The target was RNA polymerase subunit sigma from Planctomycetota.

Target sequence: MPAPDELERLRERLMVLGAQQGNREAFSWLIDLYDRRLLYFVRRILGENDAALDVVQSVWLHVHRKLGKLKSPDAFRVWLYRIAHDQAVTELRRKSTRAAFADDADTSQVEDDANVDSSAFDNAELVHVALRDLSVDHRRVLTLRFLEDMSIEEIAEVIGQGSGTVKSRLHYAKLALRRRIEELTDE

Starting binder, a 63-residue minibinder: MKMTFEEIKKGLEAVLKMLEGVAESEKNPKLTKEEKKRNKELRETAWKMAKILLKKLDELIKQ

Folding the sequences together gives this model.
Amino acid sequence: MPAPDELERLRERLMVLGAQQGNREAFSWLIDLYDRRLLYFVRRILGENDAALDVVQSVWLHVHRKLGKLKSPDAFRVWLYRIAHDQAVTELRRKSTRAAFADDADTSQVEDDANVDSSAFDNAELVHVALRDLSVDHRRVLTLRFLEDMSIEEIAEVIGQGSGTVKSRLHYAKLALRRRIEELTDE
Amino acid sequence: MKMTFEEIKKGLEAVLKMLEGVAESEKNPKLTKEEKKRNKELRETAWKMAKILLKKLDELIKQ
């Protein structure tokens, strides 16, 4: 009935175009809209480590330099997440190389500390906990699909893989998520 | 004083057209100093209009 989604799309499009033309308030508005969402996504790739804040800062520096080259304001969100994805994957690879080179065999598994009282467990927290236990490949496609509401084609563009690969990955990621949720709730 | 959703939408679309026009003009690397100054003034005017309209939108959503 009212069209608040249409007006919010116009607002975002306006902010992207303004930021492309040097308006600092528009750029700040985009940071405020996406910063926490990007941090969550980057943490799903890197795991629970403190490099994620540095990666997100680096993403915004890259965006600041390259936003003027984005041809369509409507492509901003997918383009933003592609940059975040690529930088997070680069950091993940760097940490793997450093760990192997350091000859530090401290491969302590992340200990599963179920701090959640099972009688107070809610659906959002259940999904967040279940996501933690999935592979990086599953976590990233599920986050993009369900928290960012991206289509298969948009996810494919973000992670740089074919739509068929993304469709298959998402299928198996959903199954893995469901199985993990069932394990957490059967207890 | 109070604007409708449709009036705000039309205003924001007009601001978008102004900014898109400036962006199209600036694809020309041979812009004169006068054209660059006009584009800067148009961007400033467009953004000032946008801030007013977005404030009105936020007030309407609160209702």

Every structure and binding outcome described here was predicted by computation, and none was measured in an experiment.

## Mutant 1: E13R and L19K

The starting binder was the first baseline, meaning the best design so far. On its first helix, E13 lay against target L10, while L19 touched target L17 and Q21 and made a backbone hydrogen bond to Q21. With E13R and L19K, predicted binding strength fell far below the baseline. The model could not place the mutant reliably. Added positive charge beside target leucines may have been unfavorable, but no contacts were available to confirm this.

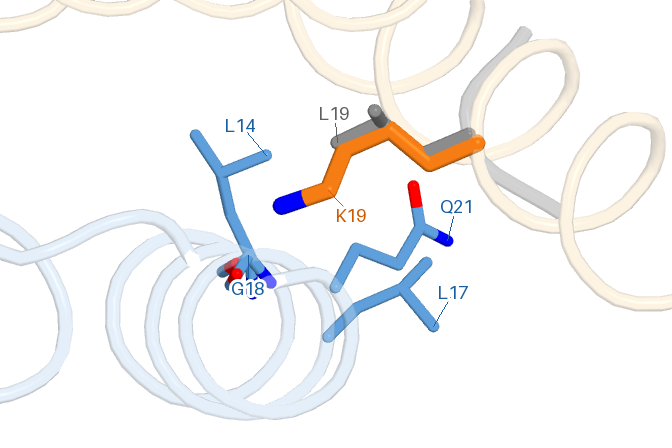
Binder L19K near target L17 and Q21, with the mutant laid onto the baseline's pose, the old side chain gray, the new one orange and target residues blue. These views use one predicted model apiece and draw its polar contacts as dashes; the discussion ignores those that don't recur across predictions.

## Mutant 2: F5H and D58E

Binder F5, early in the first helix, rested on target P2 and L7, and D58, on the second helix, formed a salt bridge with target R11. Together, F5H and D58E were predicted to roughly preserve affinity. H5 still met L7, while E58 found no lasting partner, suggesting that the bridge was dispensable here. Neither replacement was kept.

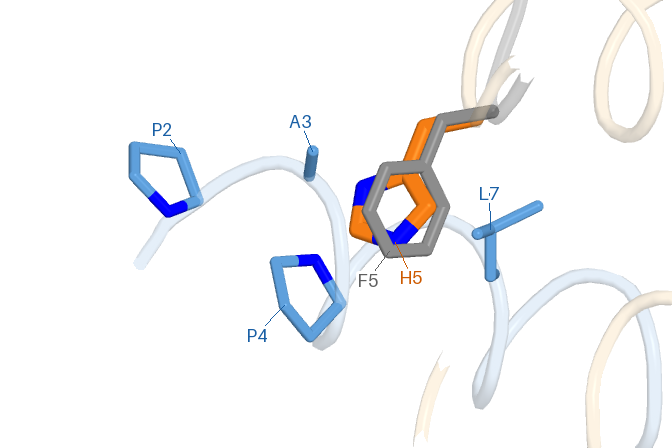
Binder F5H beside target P2 and L7.

## Mutant 3: A23G and L57F

Binder A23 only grazed target Q21, and L57, on the second helix, leaned on target L7. With A23G and L57F, the binder was modelled as holding the target more tightly, and this mutant became the baseline. G23 remained peripheral, but F57 spread across target P4, L7, E8 and R11, and binder I8 now reached L7. The broad ring probably covered more nonpolar surface, although the glycine may also have contributed.

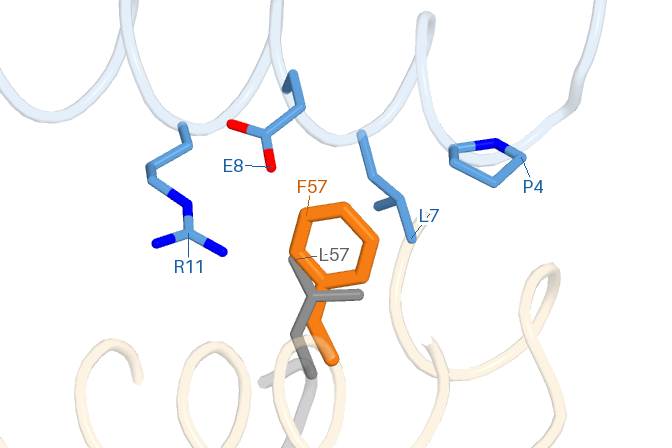
Binder L57F among target P4, L7, E8 and R11.

## Mutant 4: G23S and F57L

G23S altered the binder position skirting target Q21, and F57L removed the ring from the target's P4, L7, E8 and R11 patch. Computed binding was much weaker than for the baseline. S23 stayed marginal and L57 reached only L7. Binder I8 also left target L7, and binder W47 left target L14. Reduced packing was a plausible cause, though serine's share was unknown.

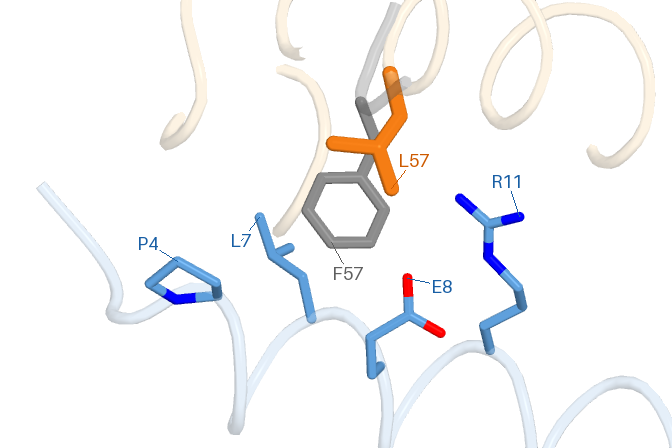
Binder F57L facing target P4, L7, E8 and R11.

## Mutant 5: K9M and F57W

Binder K9 formed a salt bridge with target E6, and F57 covered the patch around target L7. K9M with F57W was predicted to reduce affinity sharply. M9 touched target E6, L7 and L10 but could not pair with a charge, while W57 kept only L7 and R11. Either the missing bridge or a poor fit of the bulkier ring could have been responsible.

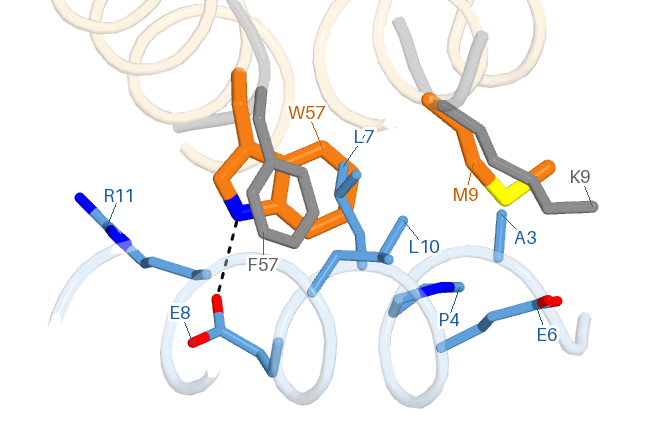
Binder F57W and K9M around target E6, L7, L10 and R11.

## Mutant 6: L19R and F57L

Binder L19 sat against target L17, its backbone bonded to Q21, and F57 lay over target L7 and its neighbors. Carrying L19R and F57L, the mutant was expected to bind far more loosely than the baseline. No dependable binding arrangement emerged. As in mutant 1, position 19 had become positively charged, but the accompanying replacement again obscured the cause.

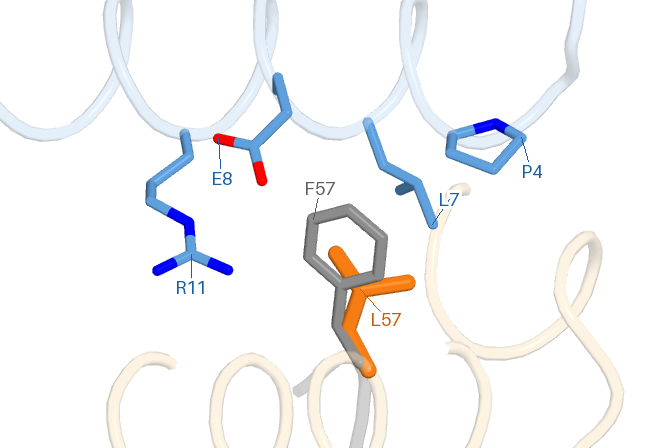
Binder F57L near target L7 and R11, with the mutant laid onto the baseline's pose.

## Mutant 7: F5Y and A50G

In the baseline, binder F5 contacted target A3, P4 and L7, and A50, on the second helix, brushed target L14. Predicted binding strength rose with F5Y and A50G, and both were carried forward. Y5 packed against A3 and L7 and hydrogen-bonded to target E6 and the A3 backbone, while G50 stayed marginal. Binder L12 and L16 picked up target L10, and binder E20 reached target L17, although binder W47 lost target G18. Tyrosine's hydroxyl plausibly added polar anchoring, but the glycine may also have helped the helices settle.

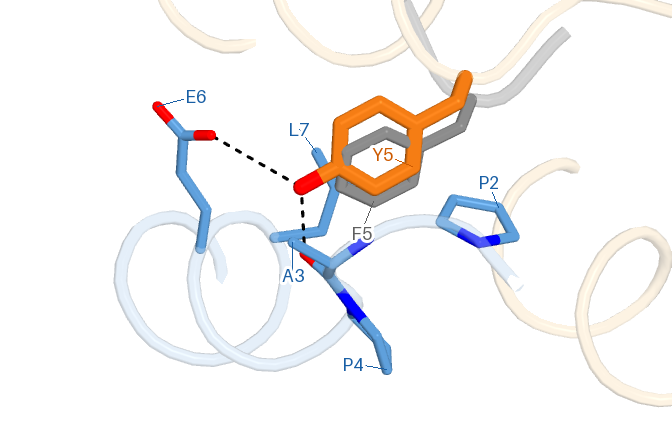
Binder F5Y beside target A3, E6 and L7.

## Mutant 8: Y5K and K9Y

Binder Y5 and K9 both touched target L7 and bonded to E6, through a hydrogen bond and a salt bridge respectively. Relative to the baseline, Y5K and K9Y were predicted to cut affinity severely. K5 merely skimmed target M1 and P2, and Y9 lay on target L7 and L10. Binder I8 and E13 also lost their packing. Exchanging ring and charge removed both bonds to E6, which likely mattered.

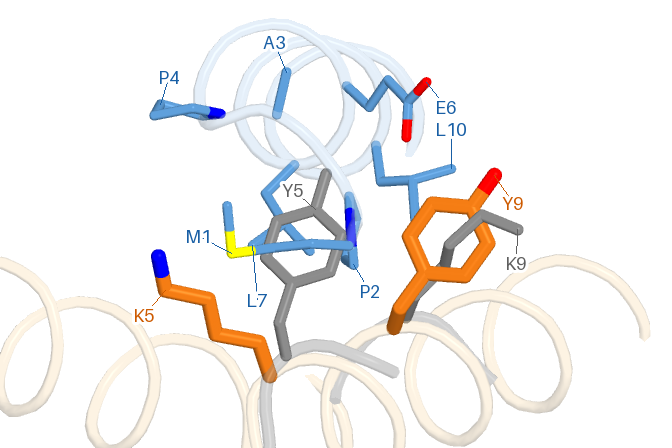
Binder K9Y and Y5K near target M1, P2, E6, L7 and L10.

## Mutant 9: Y5E and L12F

Binder Y5 linked target A3, E6 and L7, while L12, further along the first helix, rested on target L10. After Y5E and L12F, modelled binding was far looser. E5 touched target P2 and L7 without tyrosine's hydrogen bonds. F12 spanned target L7, L10, R11 and L14, but binder I8 and K9 lost L7. The large ring may have crowded its neighbors, and glutamate may have been unwelcome near acidic E6.

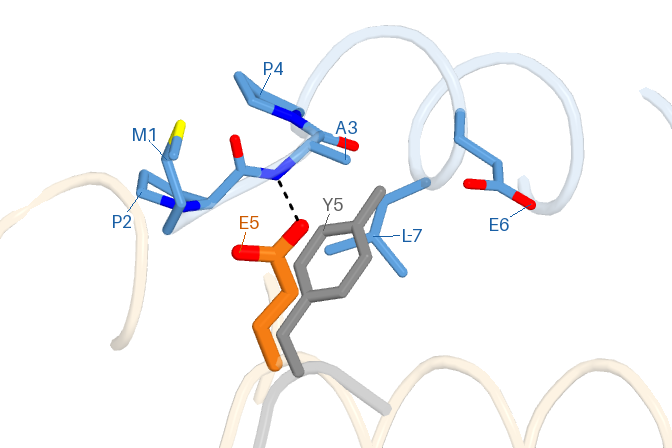
Binder Y5E near target P2, E6 and L7.

## Mutant 10: E13K and V15I

Binder E13 lay on target L10, close to the like charge of target E6, and V15 scarcely met target L14. The E13K and V15I mutant had a lower predicted binding strength than the baseline. K13 kept L10 and gained a salt bridge with E6, while I15 remained peripheral. These contacts did not explain the decline.

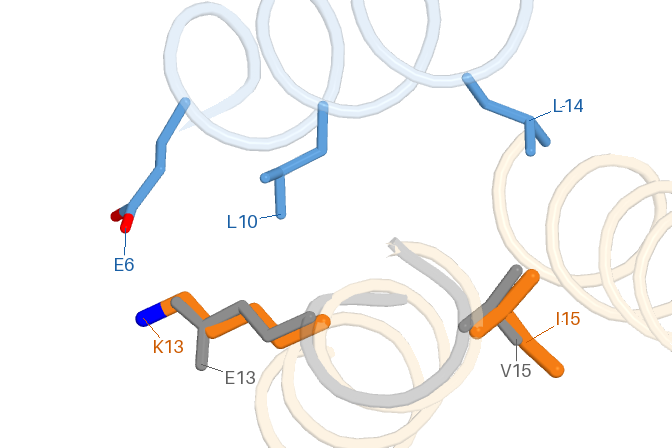
Binder E13K and V15I with target E6, L10 and L14.

## Mutant 11: F57L and I61L

Binder F57 covered target P4, L7, E8 and R11, and I61, near the end of the second helix, grazed E8. F57L with I61L was predicted to lower affinity greatly. L57 retained only L7, and L61 just brushed target P2. Binder Y5 lost its packing on target A3, and binder I8 lost L7. The resemblance to mutant 4 suggested that the ring supported neighboring contacts too.

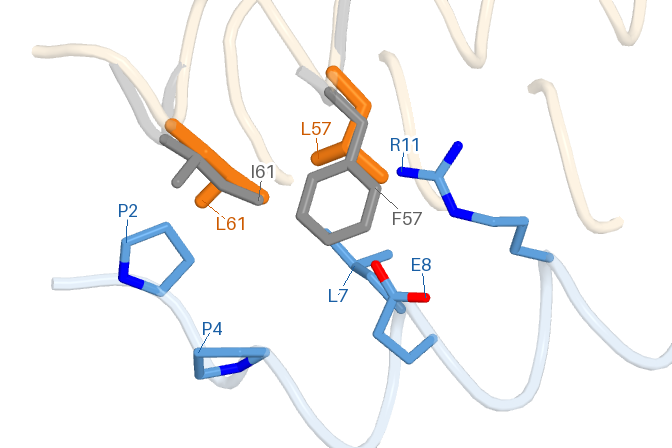
Binder F57L and I61L near target P2, L7, E8 and R11.

## Mutant 12: Y5M and L12V

Binder Y5 was bonded to target A3 and E6, and L12 contacted target L10. With Y5M and L12V, the computed hold on the target was much looser. M5 and V12 made only glancing contact with target L7 and L10 respectively, and binder D58 came near the like charge of target E8. Nonpolar character alone seemed insufficient without the right reach and shape.

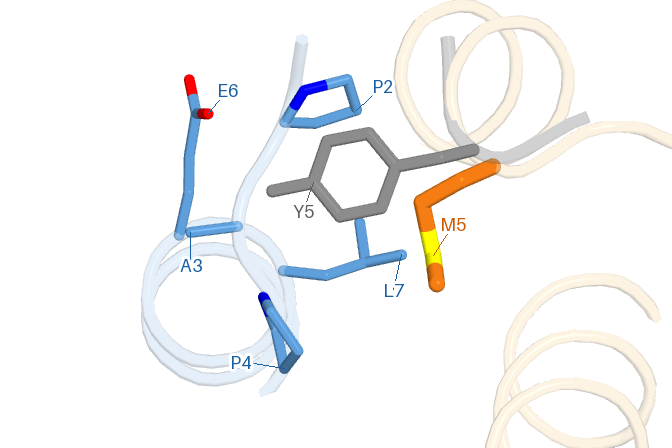
Binder Y5M beside target A3, E6 and L7.

## Mutant 13: Y5F and F57L

Binder Y5 and F57 both met target L7, with Y5 also hydrogen-bonded to target A3 and E6. Predicted binding for Y5F with F57L was weaker than the baseline. F5 touched target M1 and L7 without those bonds, and L57 met only L7. Binder I8 again lost L7, while binder W47 regained target G18. The missing hydroxyl and the missing ring probably both carried a cost.

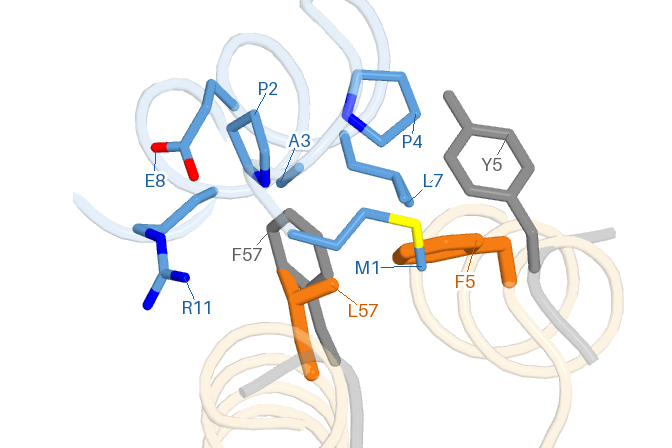
Binder Y5F and F57L around target M1, L7, E8 and R11.

## Mutant 14: K40E and I61K

On the binder's second helix, K40 had no persistent target contact, and I61 only skimmed target E8. K40E and I61K were predicted to enhance affinity, making this the new baseline. E40 remained out of contact, while K61 formed a salt bridge with E8 despite lying near positive target R11. Binder R43 gained a hydrogen bond to target Q21, and binder Y5 gained one to the target L7 backbone while ceasing to pack on A3. The new charge pair was the likeliest explanation, though an indirect effect of E40 remained possible.

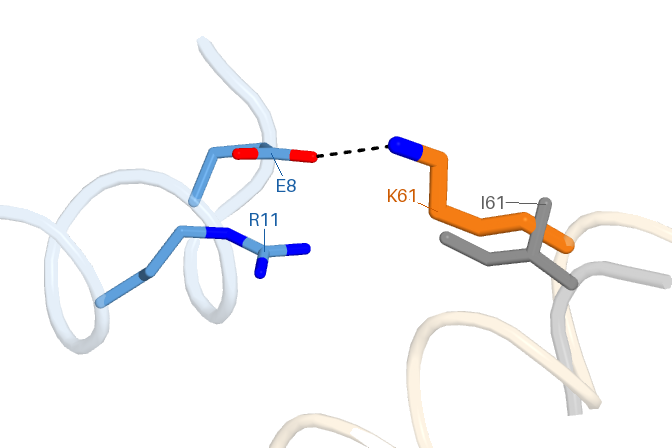
Binder I61K with target E8 and R11.

## Mutant 15: L12K and L54E

Binder L12 rested on target L10, and L54, on the second helix, lay against target R11 and L14. With L12K and L54E, the binder was expected to attach far more loosely. It adopted a different pose, in which neither new residue kept a stable target contact. Charged groups are costly to bury, which probably made this leucine-rich surface unsuitable for them.

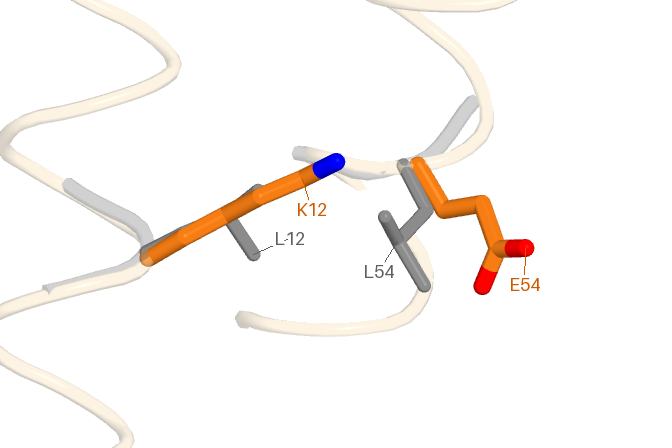
Binder L54E and L12K, with the baseline laid onto the new pose and no target residue close enough to draw.

## Mutant 16: G23H and R43Q

Binder G23 lay at the fringe of target Q21, whereas R43 both packed against it and hydrogen-bonded to it. Modelled binding strength dropped with G23H and R43Q. H23 remained marginal, Q43 kept the packing without the bond, and binder W47 picked up target G18. The shorter glutamine may have lacked the reach to bond with Q21.

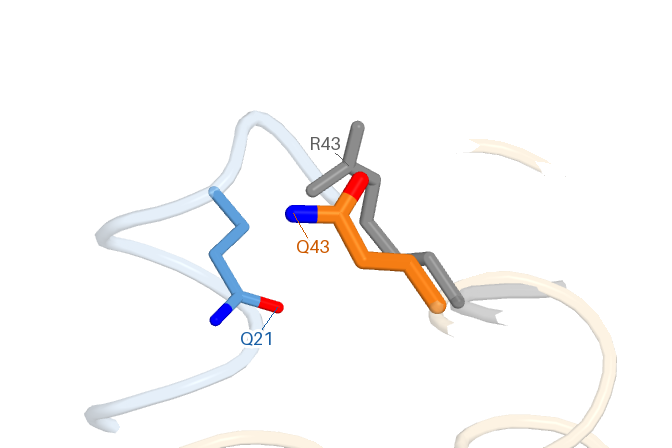
Binder R43Q beside target Q21.

## Mutant 17: L19K and K61H

The backbone of binder L19 was bonded to target Q21, and K61 paired with target E8. L19K with K61H was predicted to reduce affinity substantially. K19 touched target L14 and L17 and added another hydrogen bond to Q21, but binder R43 lost its own. H61 hardly reached E8. The broken salt bridge and a charge placed beside leucines may both have hurt.

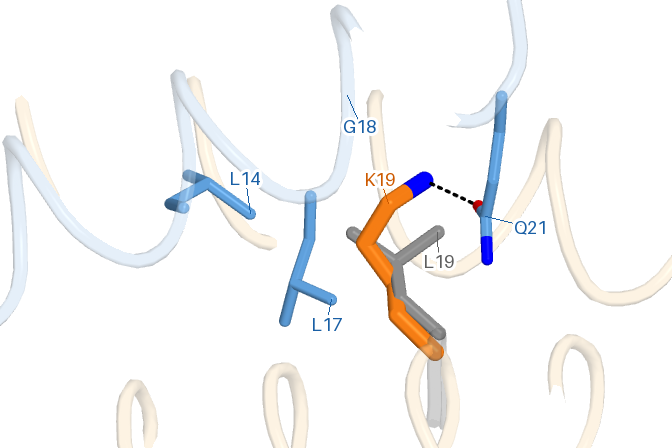
Binder L19K near target L14, L17 and Q21.

## What the predictions favored

The best design was mutant 14, carrying F5Y, A23G, K40E, A50G, L57F and I61K. It was predicted to bind far better than the starting binder, with a confidently modelled interface.

Final sequence: MKMTYEEIKKGLEAVLKMLEGVGESEKNPKLTKEEKKRNEELRETAWKMGKILLKKFDELKKQ

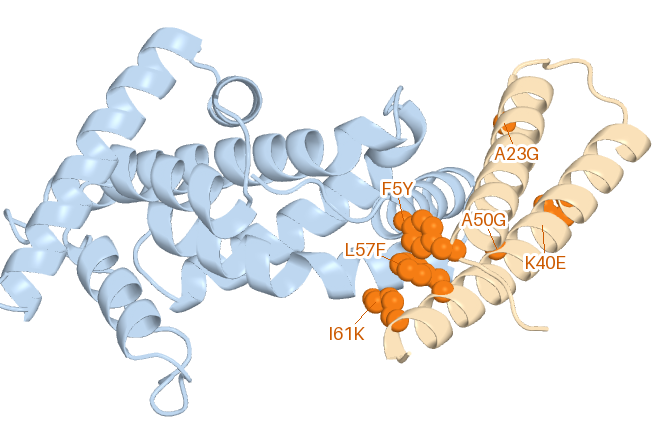
The final complex, with the target pale blue, the binder pale orange and side chains differing from the start as orange spheres.

The predictions favored nonpolar packing along target L7, L10 and L14, supplied by binder I8, L12, L16, W47, L54 and F57. At binder position 57, designs with phenylalanine outperformed those with leucine or tryptophan. Position 5 did best with tyrosine, whose ring met target L7 and which, in the final model, hydrogen-bonded to target D5 and the L7 backbone.

Around this core, the favored design paired binder K9 with target E6, E20 with R13, K51 with E25, D58 with R11 and K61 with E8, while binder R43 and the L19 backbone bonded to target Q21. Binder E20, W47 and K51 were never varied, and the D58 bridge appeared dispensable.

Because replacements always came in pairs, individual preferences remained inferences. The predictions argued against charges at binder positions 12, 19 and 54, against losing the ring at 5 or 57, and against giving up the lysines at 9 and 61. They also discouraged adding bulk or a salt bridge merely to gain contacts, since the designs with F12 and K13 gained them and still had lower predicted affinity.